Engineer: The starting design is a 69-residue minibinder: QLPPDELPHFFIRGGGIVRGEFIDENGNTVRFVATSLEERDDSVVLRYRLAEEADDPDVPLREVTLPYQ

Its target is a DUF1566 domain-containing protein from Actinomycetota: MQPGTTFGSWKYLEVAPSTWNGENEPVVPFCPPTFTSLLTSVLTGKGLTNTSAIITQCVTTSADSFVAAKVASNYRGGGKSDWYLPSKDELALLYDKRTIIGKTSSGAQYWSSSQDSLVKSWAMDLGTGVTSSEVNGRDMYIRPIRTFG

Backbone model:
């Protein structure tokens, strides 16, 4: 247990709007290759670290850059460069605020940055709050966030 | 177990508008629509209307400075 790391380092969360990639949000895989270790945390406040770890493991060449964590980290909305893929528990915060974030349609599953196993990772339907463990090669929506404070 | 005052203030941007919620000095949730959000070294400044005021351009903008922890 790591006291202070969940909320002690940030107070504000910004969510990219549903139009962050134009008319339609992109669908991308988590990471098709099998991971050799569990690098990530489900905890609030860990999404940025998770995103960096996923990029390091999954993006070995420029041709492999179309994966959830890298696409999220490339977003530059508001002139910011600190966007990332939310952890499982950060997606739960987005669900709690679903009436504000503007994209809550049923059946729309979003990747978290949190692994469940070497071959599956956590996703959430932001309309229902239901989590599921999904194979890493599956194309699903992403919604970048950033935290500051 | 998260303390109540550790819930993040929550913002979303699109089309030059920032929407969200912040927790005021009394612990109340304020739902807002803002025309600007300025990040400072130790705070953020919003110029905003309450969500229920957002459709009335005659309502003057409110302003709040929200400190970082």
């Amino acid at each position: 247990m790591q006291p202070g790391t969940t909320f002690g380092s940030w107070k504000y969360l910004e969510v990219a709007p549903s139009t962050w990639n134009g008319e339609n949000e992109p669908v991308v895989p988590f990471c098709p290759p099998t991971f050799t270790s569990l690098l990530t945390s489900v905890l609030t406040g860990k999404g940025l670290t998770n995103t960096s770890a996923i990029i390091t493991q999954c993006v070995t060449t420029s041709a492999d850059s179309f994966v959830a964590a890298k696409v999220a980290s490339n977003y530059r909305g508001g002139g910011k460069s600190d966007w990332y893929l939310p952890s499982k528990d950060e997606l739960a915060l987005l669900y709690d605020k679903r009436t504000i974030i503007g994209k809550t349609s049923s059946g729309a599953q979003y990747w978290s940055s949190s692994q469940d196993s070497l071959v599956k990772s956590w996703a959430m339907d932001l309309g229902t709050g239901v989590t599921s463990s999904e194979v890493n090669g599956r194309d699903m929506y992403i919604r970048p966030i950033r935290t500051f404070g | 177990q998260l303390p109540p005052d550790e819930l993040p203030h929550f913002f979303i941007r699109g089309g030059g508008i920032v929407r969200g919620e912040f927790i005021d000095e009394n612990g109340n949730t304020v739902r807002f629509v803002a025309t600007s959000l300025e990040e400072r070294d130790d705070s953020v400044v919003l110029r905003y209307r309450l969500a229920e005021e957002a459709d009335d351009p005659d309502v003057p903008l409110r302003e709040v400075t929200l400190p970082y922890q």

How does the binder sit?

Analyst: Its first strand pairs with the backbone of target Lys11, Leu13 and Val15. Binder Phe10 nestles between that target strand and helical residues including Ile100, while the binder's tail lies against target Tyr12. All structures and binding outcomes here are computed, not measured.

Engineer: Binder Glu39 forms salt bridges with target Lys80 and Arg146 and touches Phe148. After Glu39Ala, is binding predicted to be more or less avid?

Analyst: Less avid, it seems. No reliable pose emerges. The salt bridges probably outweigh any repulsion from nearby target Glu14.

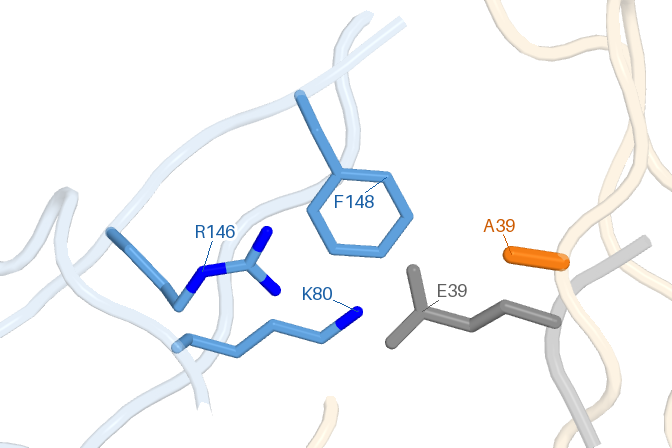
Glu39Ala, with the old side chain gray, the new one orange, and target Lys80, Arg146 and Phe148 blue. The close-ups each come from a single predicted structure, whose polar contacts are dashed; the text counts only contacts that most of the models share.

Engineer: Binder Gly20 grazes target Ile100, and binder Pro67's backbone hydrogen-bonds to target Tyr12. Is predicted binding lost with Gly20Tyr + Pro67Tyr?

Analyst: Yes, it declines, and the binder's placement becomes uncertain. Either ring might crowd its surroundings.

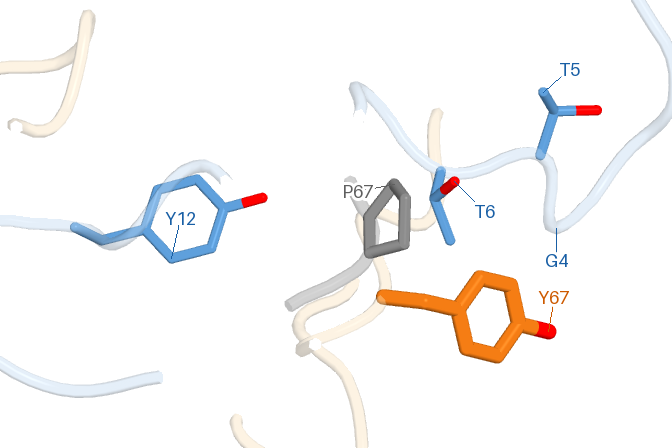
Pro67Tyr beside target Thr5, Thr6 and Tyr12.

Engineer: Binder Arg13 forms a salt bridge with target Glu14 but lies near positive target Arg146. Is binding preserved with Arg13Gln?

Analyst: Yes, essentially preserved in the prediction, and the baseline keeps arginine. Glutamine hydrogen-bonds to target Glu14, pairs backbones with Val15 and touches Gly78 and Trp83. That may offset losing the salt bridge and binder Leu66's hydrogen bond to target Tyr12.

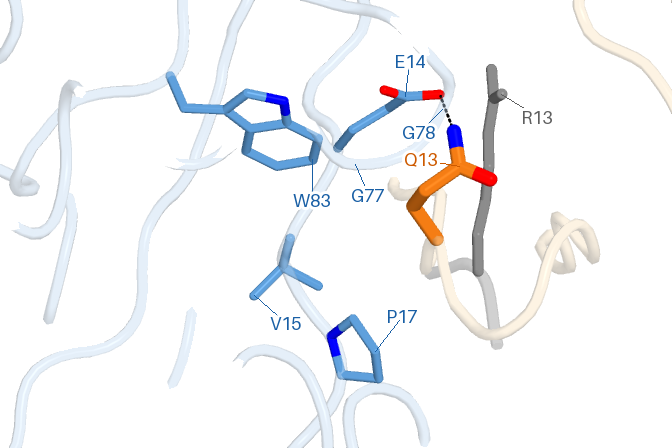
Arg13Gln with target Glu14, Val15, Gly78 and Trp83.

Engineer: Arg13Lys + Glu39Trp changes the binder's partners for target Glu14, Lys80 and Arg146. What does it do to affinity?

Analyst: Lowers the predicted affinity, with no convincing pose. Lysine keeps its position's charge, so I suspect the missing Glu39 carboxylate.

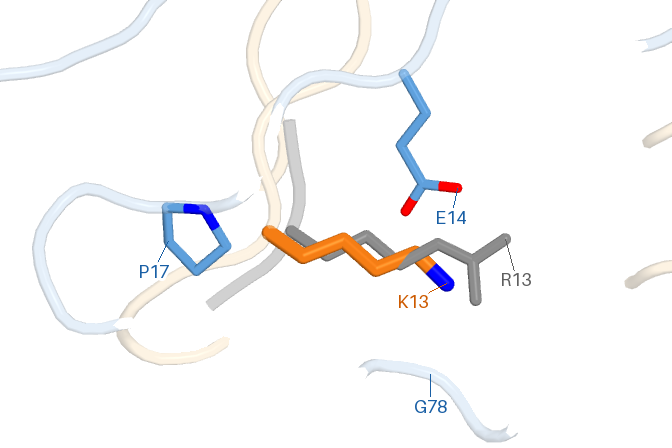
Arg13Lys with target Glu14, Pro17 and Gly78.

Engineer: Binder Leu66 rests on target Tyr12 and hydrogen-bonds to it through the backbone. Does Glu39Ala + Leu66Ile hold on as well as the baseline?

Analyst: No, it is predicted to hold on less well, without a dependable pose. Glu39Ala does that alone, so this says little about isoleucine.

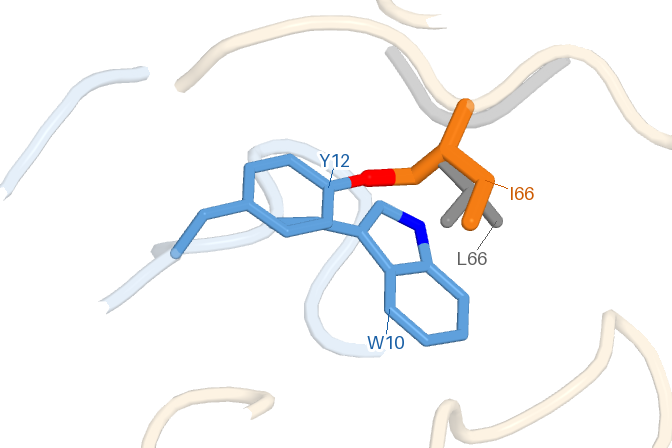
Leu66Ile beside target Trp10 and Tyr12.

Engineer: What would you expect Arg13Tyr + Pro67Trp, at the contacts with target Glu14 and Tyr12, to do to binding strength?

Analyst: Probably weaken it. The complex is too uncertain to read contacts from, though either large ring could be hard to accommodate.

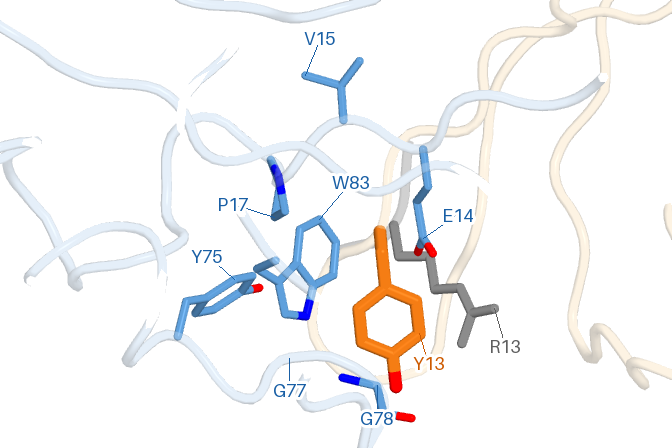
Arg13Tyr with target Glu14, Tyr75 and Trp83.

Engineer: Glu39Lys + Leu66Phe reverses the charge facing target Lys80 and Arg146 and enlarges the residue on target Tyr12. More or less avid?

Analyst: Less avid, by prediction, and the binder finds no clear seat. Charge repulsion is plausible, though phenylalanine may contribute.

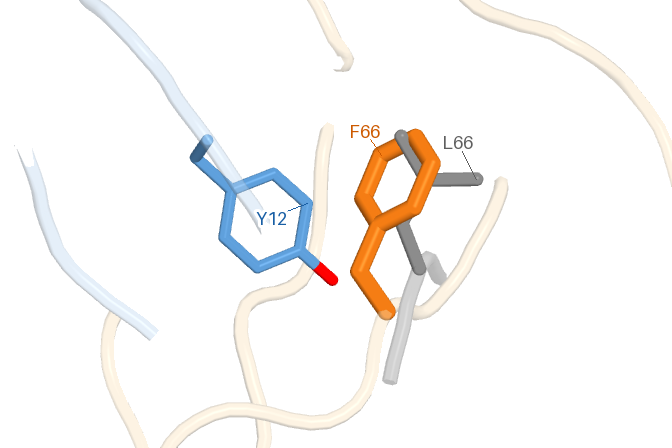
Leu66Phe beside target Tyr12.

Engineer: Binder Phe10 contacts target Leu13, Val15, Leu94, Lys97, Ile100 and Ile101, while binder Phe11 lies on target Tyr12, Glu14 and Phe148. Is binding lost with Phe10His + Phe11Glu?

Analyst: Yes, predicted binding declines, leaving no trustworthy pose. Polar side chains probably suit these largely hydrophobic surfaces poorly.

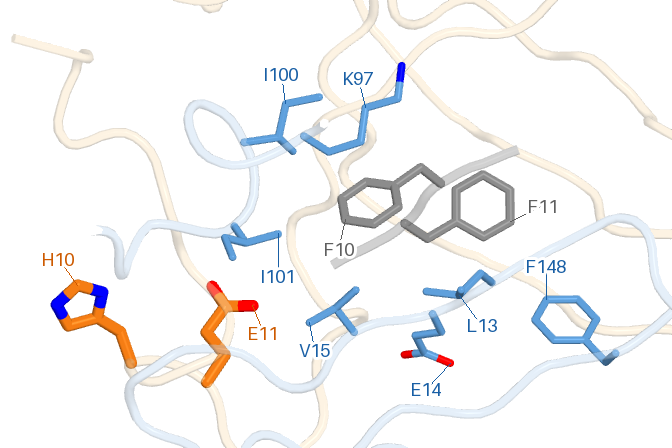
Phe10His + Phe11Glu laid onto the earlier pose, with target Leu13, Glu14, Ile100 and Phe148.

Engineer: Binder Phe11 and Glu39 both touch target Phe148. Is binding preserved with Phe11Leu + Glu39Trp?

Analyst: No, it is predicted to be reduced, with the placement unresolved. Losing Glu39's salt bridges could suffice, so leucine's own effect is unknown.

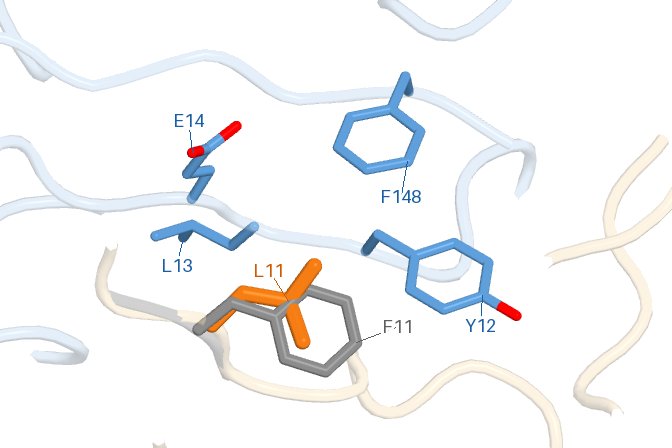
Phe11Leu with target Tyr12, Leu13, Glu14 and Phe148.

Engineer: Binder Ile12 sits against target Pro17, Ile100 and Ile101. What does Ile12Thr do to affinity?

Analyst: Raises the predicted affinity, and this candidate becomes the baseline. Threonine touches target Val15 and hydrogen-bonds to its backbone, while binder Arg19 gains a hydrogen bond to target Ile100's backbone. A small hydroxyl-bearing residue probably satisfies the strand edge as isoleucine cannot.

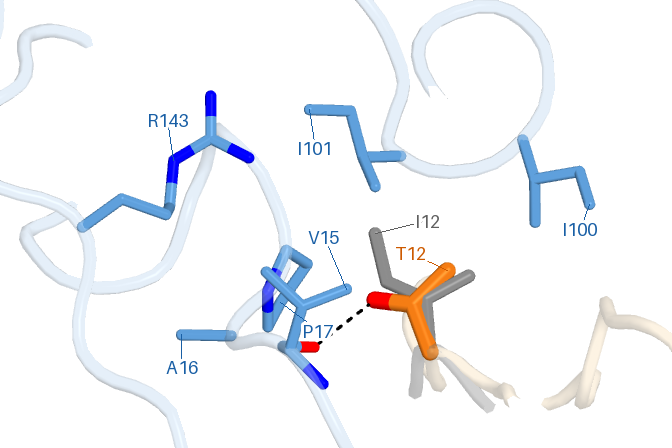
Ile12Thr with target Val15, Pro17, Ile100 and Ile101.

Engineer: Binder Arg13 still pairs with target Glu14. Does the Arg13Ser candidate hold on as well?

Analyst: No, its predicted hold is weaker. Serine hydrogen-bonds to target Glu14, and binder Phe11 gains contact with target Leu13. Since glutamine is tolerated in the starting design, serine's short reach may matter more than the lost charge.

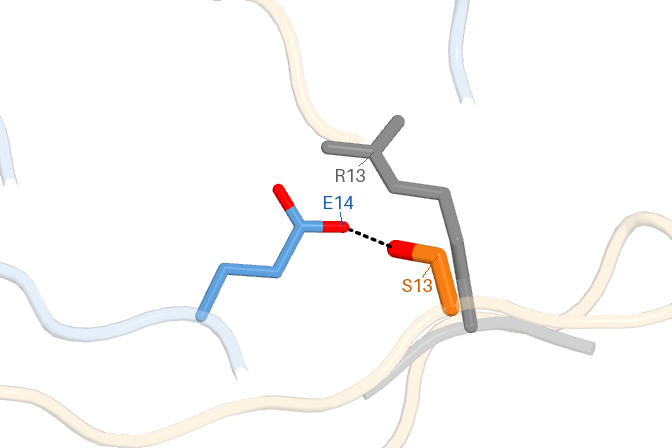
Arg13Ser beside target Glu14.

Engineer: In the binder's opening loop, Asp5 has no steady target contact and Pro8 now touches target Trp10 and Tyr12. What would you expect Asp5Gly + Pro8Leu to do to binding?

Analyst: Probably strengthen it, and both join the baseline. Leucine keeps those contacts and adds target Lys11. A more flexible loop may settle better against the target strand, but neither substitution can be credited alone.

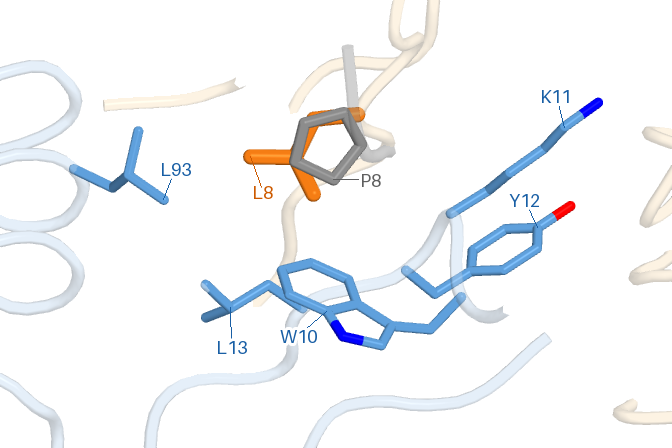
Pro8Leu with target Trp10, Lys11 and Tyr12.

Engineer: Binder His9 pairs backbones with target Lys11 and Leu13 and touches Tyr12, while binder Gly14 just brushes target Pro17. After His9Leu + Gly14Asp, is modelled binding more or less avid?

Analyst: More avid, it seems, so both carry forward. Leucine keeps histidine's contacts, and aspartate rests on target Pro17 and hydrogen-bonds to Thr19. The pose shifts: binder Leu7 meets target Leu13, binder Leu8 pairs backbones with target Lys11, and binder Pro67 regains its bond to target Tyr12. Binder Arg13 loses both its salt bridge and its proximity to target Arg146. The gain may come from securing both ends of the strand.

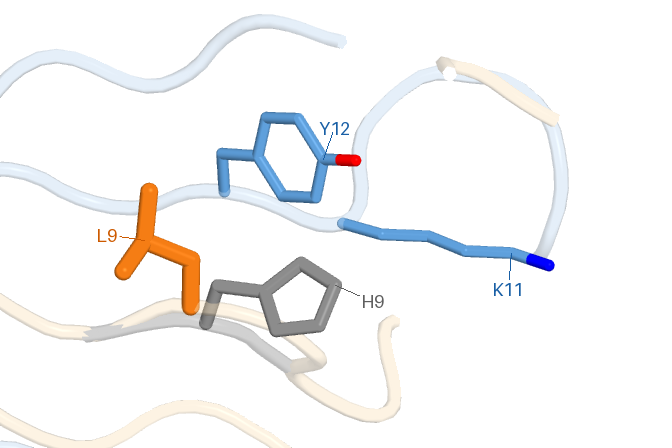
His9Leu beside target Lys11 and Tyr12.

Engineer: Binder Leu7 touches target Trp10 and Leu13, and binder Thr12 bonds to target Val15's backbone. Is binding lost with Leu7Met + Thr12Phe?

Analyst: Yes, computed binding declines. Methionine touches target Leu13 and Leu93, and phenylalanine meets target Val15, Ile100 and Ile101. Binder Arg13's salt bridge returns, but threonine's hydrogen bond and both contacts of binder Asp14 disappear. As with isoleucine, hydrophobic bulk at position 12 may be a poor trade, though methionine could share the blame.

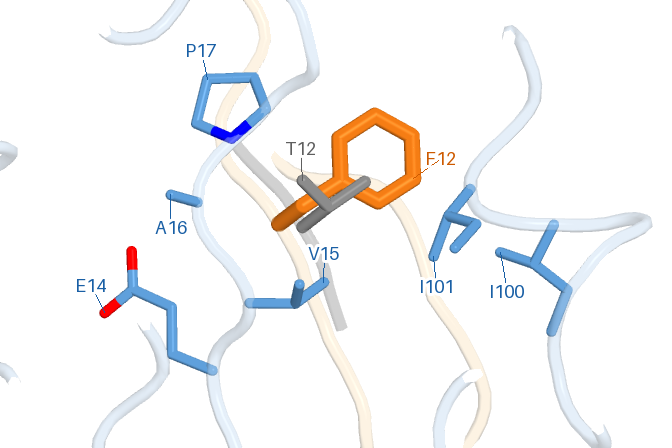
Thr12Phe with target Val15, Pro17, Ile100 and Ile101.

Engineer: Binder Glu6 skims target Lys11, while binder Glu21 forms a salt bridge with target Lys97 and leans on Ile100. Is binding preserved with Glu6Arg + Glu21Arg?

Analyst: No, predicted binding is reduced. Binder Arg6 only grazes target Trp10 and Lys11. Binder Arg21 still touches target Ile100 but puts a positive charge beside Lys97, which likely hurts even though binder Arg13 recovers its salt bridge.

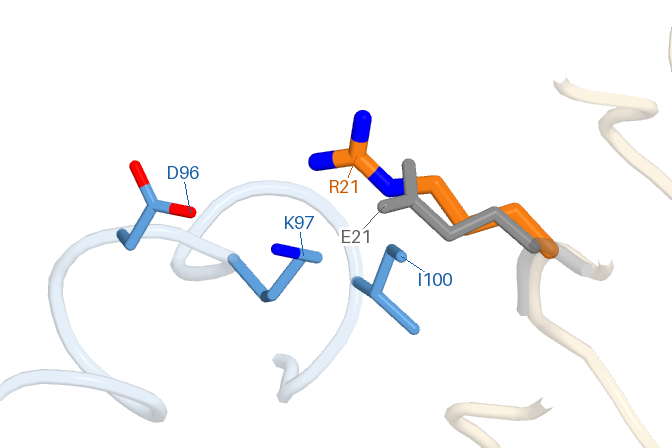
Glu21Arg with target Asp96, Lys97 and Ile100.

Engineer: Binder Phe10 fills the hydrophobic patch between the target's strand and helix, and binder Asp14 engages target Pro17 and Thr19. What does Phe10Lys + Asp14Asn do to affinity?

Analyst: Lowers the predicted affinity sharply. Lysine retains only target Lys97 and Ile100, and asparagine keeps Pro17 without the Thr19 bond. Binder Leu7 picks up target Lys11, while binder Glu21 leaves target Ile100. Placing a charge in that patch is probably costly, though the two effects are not separated.

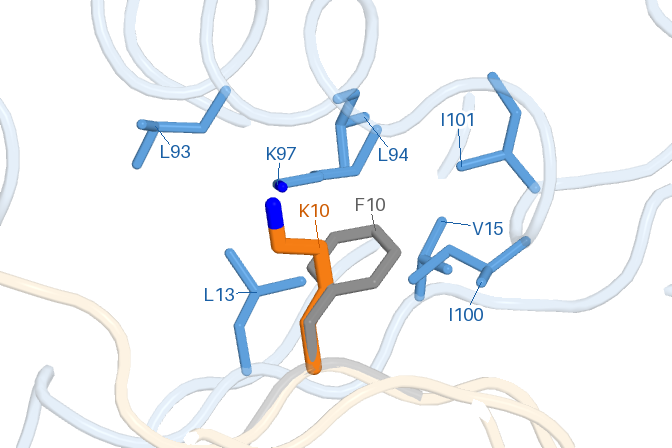
Phe10Lys with target Leu13, Val15, Leu94, Lys97, Ile100 and Ile101.

Engineer: Binder Leu9 pairs with the target strand and touches target Tyr12. Does Leu9Lys + Asp14Gln, which also replaces the partner of target Thr19, hold on as well?

Analyst: No, it is predicted to hold on far less well. Lysine keeps leucine's contacts, and glutamine touches target Pro17 but misses Thr19. The pose shifts, restoring binder Arg13's salt bridge but costing binder Leu7 its packing and Leu8 its backbone pairing. Both ends of the strand appear to loosen, and both candidates replacing Asp14 fare much worse, hinting that its hydrogen bond matters.

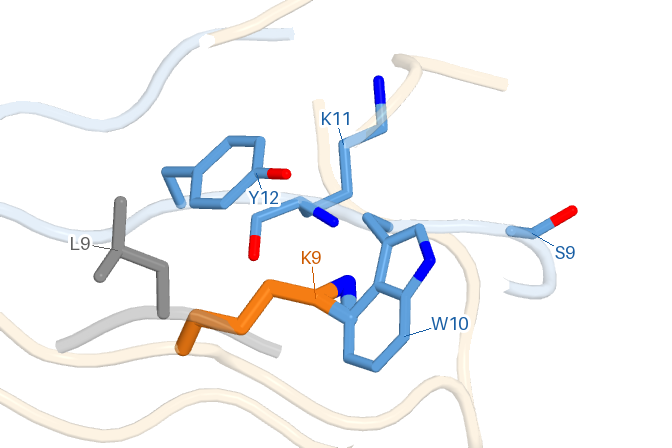
Leu9Lys with target Ser9, Trp10, Lys11 and Tyr12.

Engineer: Which design comes out best overall?

Analyst: The one carrying Asp5Gly + Pro8Leu + His9Leu + Ile12Thr + Gly14Asp. It is predicted to bind far better than the start, with a confidently modelled interface. Its sequence is: QLPPGELLLFFTRDGGIVRGEFIDENGNTVRFVATSLEERDDSVVLRYRLAEEADDPDVPLREVTLPYQ

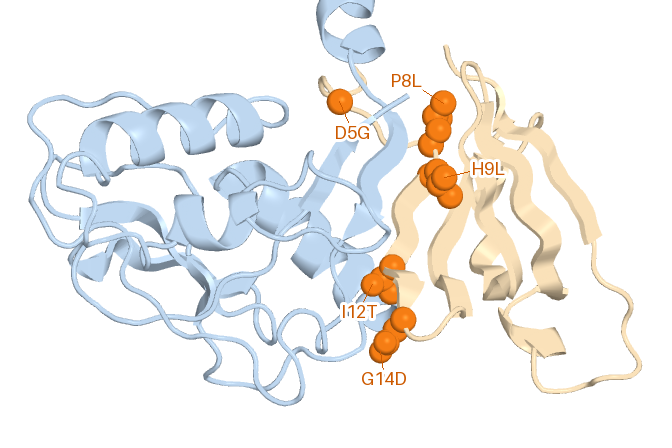
The whole final complex, with the target pale blue, the binder pale orange and side chains that differ from the start as orange spheres.

Engineer: What does this target want from a binder?

Analyst: The predictions favor a strand paired along target Lys11 to Val15, with binder Phe10 in the hydrophobic patch and Phe11 against target Phe148. At binder position 12 they favor threonine, bonded to target Val15's backbone, the only gain traced to a single substitution. Binder Leu8, Leu9 and Asp14 appear to secure the strand's ends, although each arrives in a paired change. Binder position 13 seems to suit a long polar side chain, arginine or glutamine.

Around that strand, they favor binder Glu39 facing target Lys80 and Arg146, and probably binder Glu21 facing target Lys97. They argue against removing or reversing those charges and against serine at binder position 13. On the less certain evidence of paired substitutions, they also disfavor polar replacements for the two phenylalanines, lysine at binder position 9, amides at 14, and aromatic bulk at 12, 20, 66 or 67.